Substitutions in a minibinder against a Streptomyces DUF6093 family protein

The target was a DUF6093 family protein from Streptomyces.

Target sequence: MSAADTAAAGRTAAEQDMTDQCRIERTGPVATSADGTDTTPVTVLYDGICRVKPAGTAAVIPSVTAAAETWQYKVSIPYSAGAGVRSGDRLTVTASQDPTLADLRLQVRNIDRGTHITARRIWCTEVSR

Starting binder: SRKLKLFLKIAFKYAKKAIKILDKLAKTKDKEKYKMAKNIFNFYFTNNYKKALENEDSDISDEELKDDLEEEFEIMLKLMKEILQ

Structure prediction before any mutation:
Amino acid sequence: MSAADTAAAGRTAAEQDMTDQCRIERTGPVATSADGTDTTPVTVLYDGICRVKPAGTAAVIPSVTAAAETWQYKVSIPYSAGAGVRSGDRLTVTASQDPTLADLRLQVRNIDRGTHITARRIWCTEVSR
Amino acid sequence: SRKLKLFLKIAFKYAKKAIKILDKLAKTKDKEKYKMAKNIFNFYFTNNYKKALENEDSDISDEELKDDLEEEFEIMLKLMKEILQ
């Protein structure tokens, strides 16, 4: 079994665990048309399956005592997805069987990279409101 | 290094689990399945080692790296168990 075949099998196995849905978006600068109307363009970077995992051991109550914690959730999407996602992008959980995760709004803090990783992993913080 | 030390600690835990699967496969005398499982084992250990080295100077925290390495090793075990079955 080649390295490429092993990587593909691992990625398929990881996708089987992606039972949530999310959308990742980037808001562009406000654009003003010739008639003075302001618009805020939104680019959809990803919309599809994901797996949402909270920091630590509890899905509902992340630790609030650790001032050094820089992320509250890790979101996995298929390895082939999420090209161009970067720090500052917005991620919304659009479907989950866990009601505490449904409509959760997150901000991307970091994203992993690698030739042979099993999934695209995105570390996020919760956006208030 | 700190990230390499973290890798070794996690890798030792998962090596013990992987060896149990390889021992079961050795008892079946199916040399092709054993070779496949060993290739999967080597692939994930090599990749996770490289990941720890590549992230020595990165912004990723020890907790983020630990969690990421463990997810990769869990996929390794899932694939090896599928070969056993």

All structures and effects described here were computed predictions, and none was confirmed by experiment.

The first mutant carried E72->H, in the binder's third helix. The glutamate had formed a salt bridge with target R121, hydrogen-bonded to the side chain and backbone of T118, and rested against I117. Predicted effect: unfavorable for binding. Histidine still hydrogen-bonded to T118 but lost the backbone bond and the salt bridge, probably because a mostly neutral ring could not replace a carboxylate.

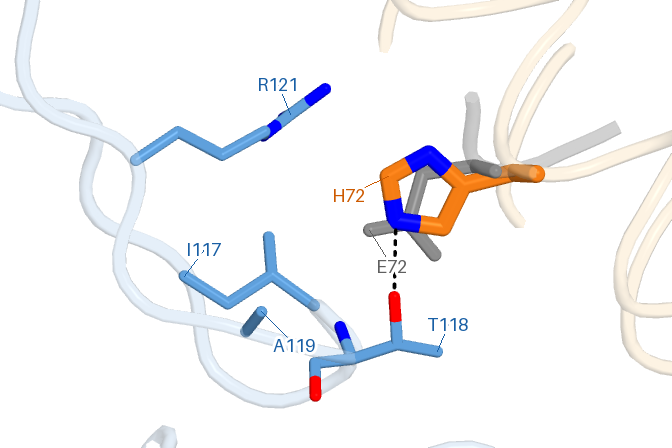
Binder E72->H, with the old side chain in gray, the new one in orange, and target I117, T118, A119 and R121 in blue. These views use one predicted model apiece and draw its polar contacts as dashes; some don't hold up in repeat predictions, and the text doesn't count them.

The next mutant combined E63->L + E72->S in the third helix. Binder E63 had made no steady contact, while E72 had engaged target I117, T118 and R121. With this pair, the modelled complex seemed more loosely bound than the starting one. The binder could not be placed reliably, so no contacts were available to explain the loss.

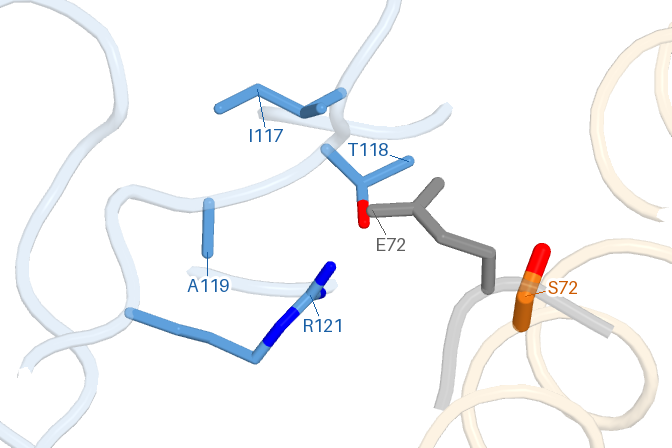
Binder E72->S near target I117, T118 and R121.

F43->L changed a residue of the binder's second helix that had lain against target A3, T6 and A7. This mutant's predicted binding was weaker than that of the best design so far, still the starting sequence. Leucine reached A3 and T6 but not A7, suggesting that the broader ring covered these small helical residues better.

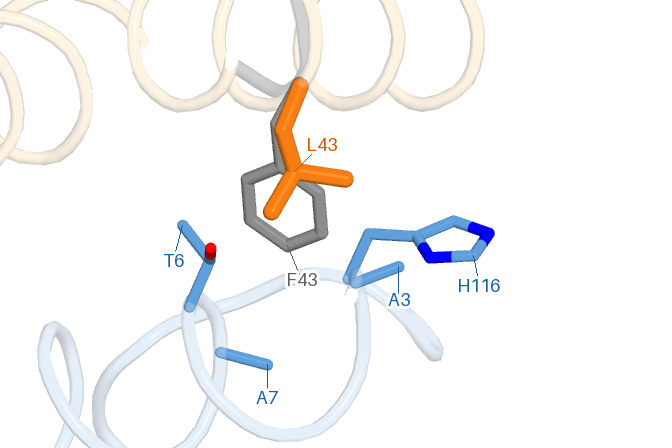
Binder F43->L near target A3, T6, A7 and H116.

E72->S was then made alone, replacing the binder carboxylate that had bonded to target T118 and R121. The computed effect on binding was unfavorable. Serine made no lasting contact, and was presumably too short to reach T118, besides lacking a charge to pair with R121.

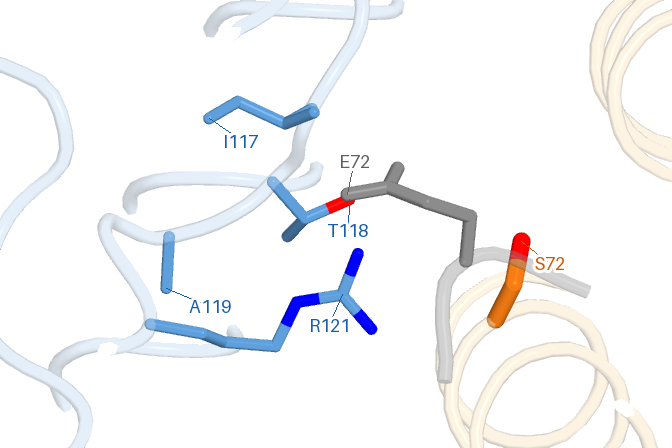
Binder E72->S beside target I117, T118, A119 and R121.

K78->T replaced a third-helix lysine that had hydrogen-bonded to target Q16 and the A13 backbone and formed a salt bridge with D17. With threonine, the modelled complex seemed about as tightly bound as before, and the substitution was not kept. T78 only grazed A13, while binder Y44 and L79 gained contacts with target T6 and G10, respectively. Those may have compensated, or the lysine's polar bonds may have been worth little.

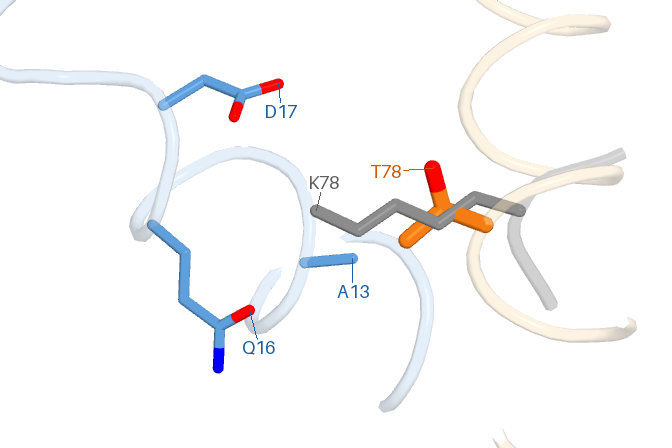
Binder K78->T near target A13, Q16 and D17.

D67->S altered a third-helix aspartate that had formed salt bridges with K53 and K74 on the target's strands. Binding was predicted to be stronger than that of the starting sequence, and this mutant became the best design so far. Serine hydrogen-bonded to K74 through both side chain and backbone and touched target W123, while binder Y44 gained a hydrogen bond to the target T6 backbone. A small polar residue may have fitted more closely here, outweighing the lost charge pairing.

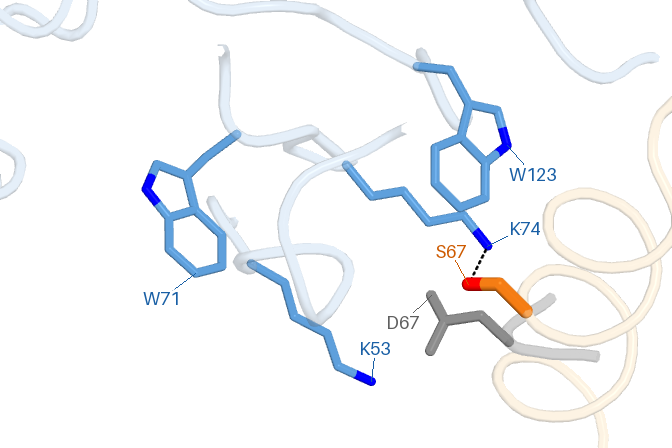
Binder D67->S near target K53, W71, K74 and W123.

On that background, E63->P replaced a third-helix residue that had only brushed target W123. Expected effect: neutral for binding, so E63 stayed. Proline met target W71 and binder E71 gained a salt bridge with target R121, but binder S67 lost its backbone bond to target K74. The gains and the loss may have cancelled.

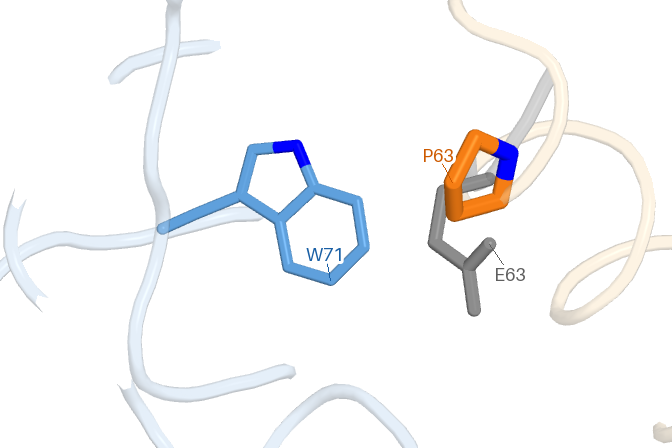
Binder E63->P near target W71.

E72->L put a hydrophobic side chain where the binder's glutamate had bonded to target T118 and R121. With leucine, the predicted complex seemed far more loosely bound, and no dependable arrangement of the chains emerged. Taken with histidine and serine, this suggested that the site needed glutamate's combination of reach, charge and hydrogen bonding.

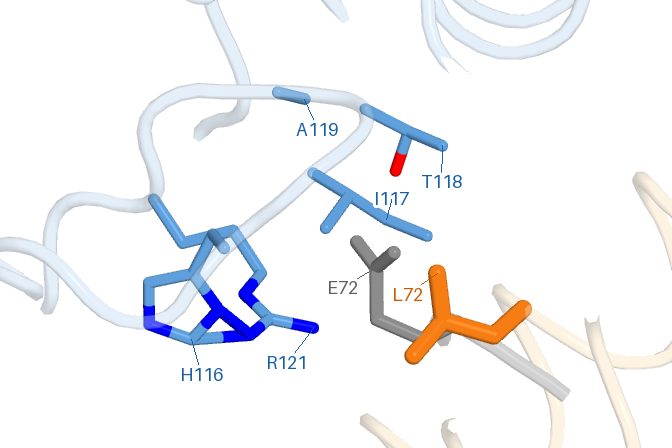
Binder E72->L near target H116, I117, T118 and R121.

N47->F + I75->R changed the binder's second and third helices. N47 had made slight contact with target H116, and I75 had sat against target G10, A13, A14 and T118. This mutant's computed binding was far weaker than that of the best design so far, and its placement was uncertain. A long, charged arginine plausibly suited the glycine and alanine patch poorly, but neither substitution was tested alone.

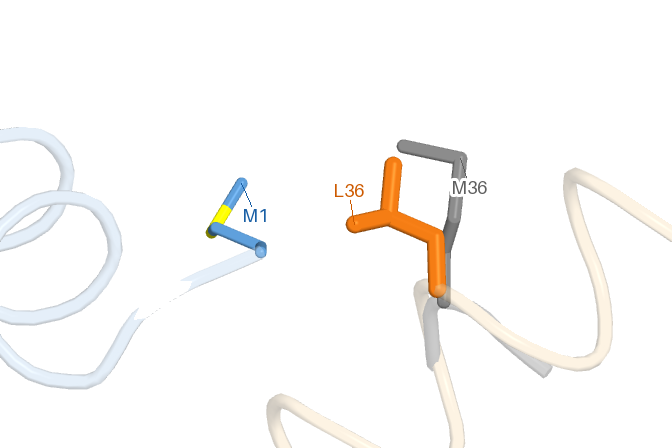
Binder M36->L near target M1.



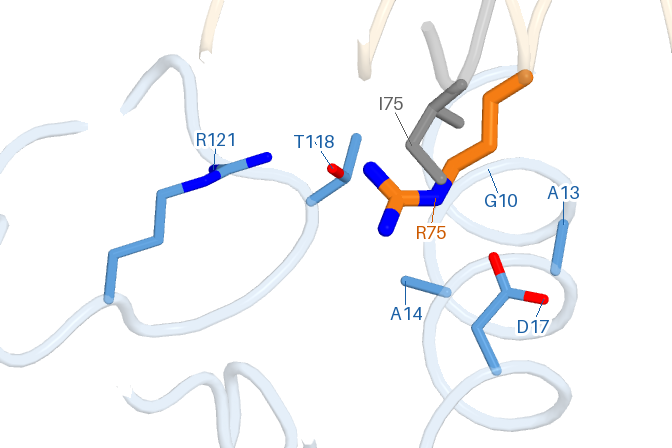
Binder I75->R near target G10, A13, A14 and T118.

Between those last two mutants came M36->L, also made on the D67->S background, at a second-helix methionine that had just reached target M1. Its predicted effect on binding was neutral, and it was not carried forward. Leucine lay more fully against M1, but contact with a probably mobile chain end seemed to add little.

After the N47->F + I75->R mutant, I75->L exchanged the binder isoleucine facing target G10, A13, A14 and T118 for its isomer. With this substitution, the modelled complex seemed far more loosely bound than the best design so far. Leucine kept the other contacts but lost G10, and binder Y44 lost its hydrogen bond to target T6. Isoleucine, which branches closer to the backbone, probably filled the hollow at the glycine better.

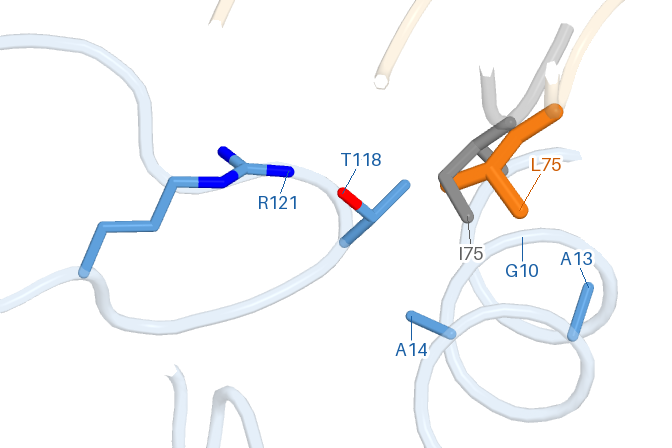
Binder I75->L near target G10, A13, A14 and T118.

E71->D shortened a third-helix acid that had formed salt bridges with target R51 and K53 and leaned against K74 and R121. Its predicted binding was stronger than that of the best design so far, and it was kept alongside D67->S. Aspartate gave up R51 but paired with K53, K74 and R121. The shorter side chain appeared to center the same charge better within this basic cluster.

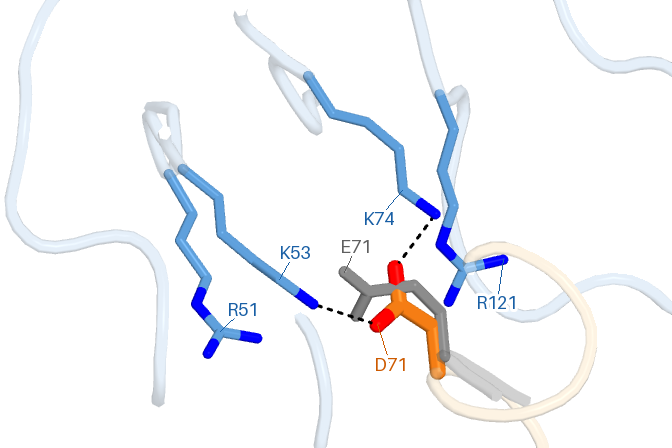
Binder E71->D near target R51, K53, K74 and R121.

E82->Y changed a residue late in the binder's third helix that had lightly touched target Q16. Computed effect: neutral for binding, and the substitution was dropped. Tyrosine hydrogen-bonded to Q16, but at the rim of an interface such a bond may do little more than replace one to water.

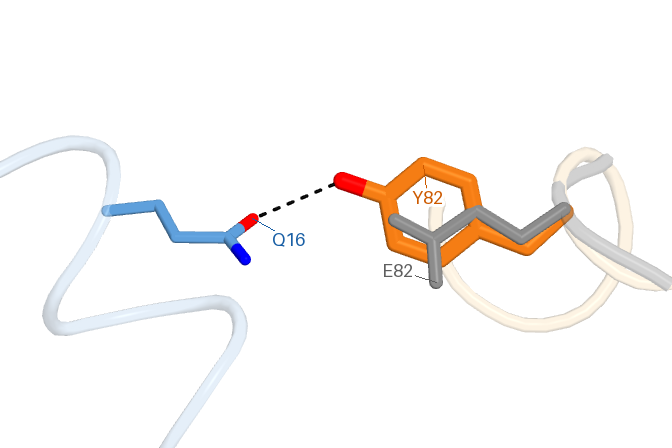
Binder E82->Y near target Q16.

Y44->F + E64->Q came next. Binder Y44, in the second helix, had touched target T6 and T118 and hydrogen-bonded to the T6 backbone. Binder E64, in the third, had paired with target R109 and rested on W123. With both substitutions, the predicted complex seemed more tightly bound, and this mutant became the best design so far. F44 kept T118 and Q64 kept W123, both without their earlier polar bonds, while binder E72 settled against target R121. Shedding a hydroxyl and a charge may have made burial less costly, although neither substitution could be credited separately.

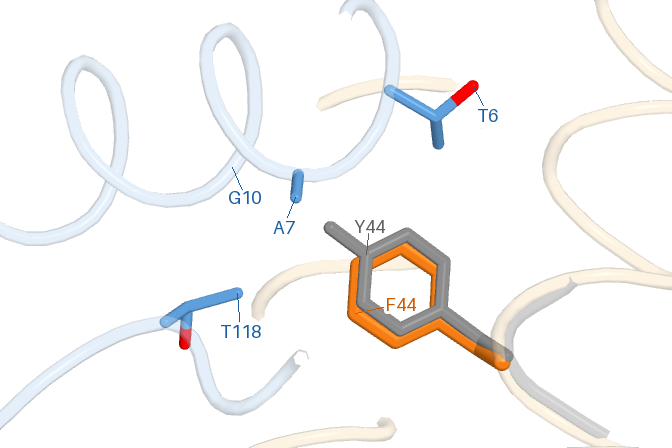
Binder Y44->F near target T6, A7, G10 and T118.

N39->D altered a second-helix asparagine that had skimmed target M1. Predicted binding was on par with that of the best design so far, which stayed unchanged. Aspartate hydrogen-bonded to the M1 backbone, again suggesting little reward for extra contact at that terminus.

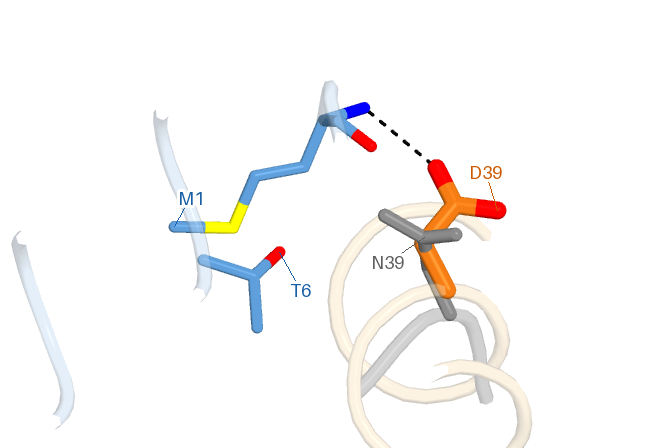
Binder N39->D near target M1 and T6.

E63->K + D71->S changed the binder's third helix, where E63 had grazed target W123 and D71 had paired with target K53, K74 and R121. The expected effect on binding was unfavorable, and the pair was discarded. K63 made only faint contact with target A55, G56 and A58. S71 hydrogen-bonded to K74 and touched R121, but the salt bridges were gone. Their loss was a likely cause, though the added lysine could also have contributed.

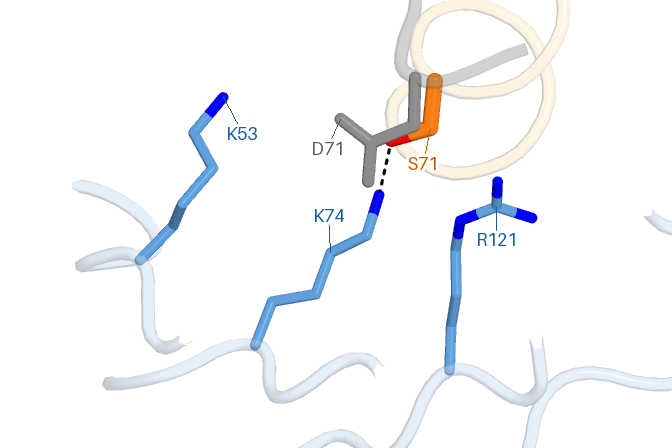
Binder D71->S near target K53, K74 and R121.

The best design overall carried Y44->F + E64->Q + D67->S + E71->D. It was predicted to bind far better than the starting sequence, and its interface was modelled with confidence.

Final binder: SRKLKLFLKIAFKYAKKAIKILDKLAKTKDKEKYKMAKNIFNFFFTNNYKKALENEDSDISDEQLKSDLEDEFEIMLKLMKEILQ

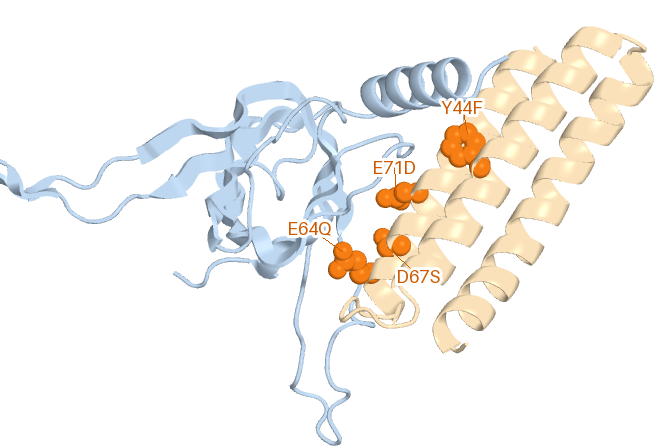
The final complex, with the target in pale blue, the binder in pale orange, and side chains that differ from the start as orange spheres.

Overall, the predictions favored a binder with well-placed acids facing the target's basic strands and closely fitting hydrophobic residues facing its helix. Aspartate was preferred at binder position 71, against target K53, K74 and R121, and glutamate at 72, against T118 and R121. Position 67 did better with a small, neutral serine than with another acid. The hydrophobic side favored isoleucine at 75, over target G10, A13 and A14, and phenylalanine at 43, over A3, T6 and A7. Phenylalanine at 44 and glutamine at 64 were favored as a pair.

The predictions argued against replacing binder E72, against leucine at 43 or 75, and, less certainly, against removing the charge at 71. Single substitutions at binder positions 36, 39, 63, 78 and 82 made little predicted difference, even when they added a contact.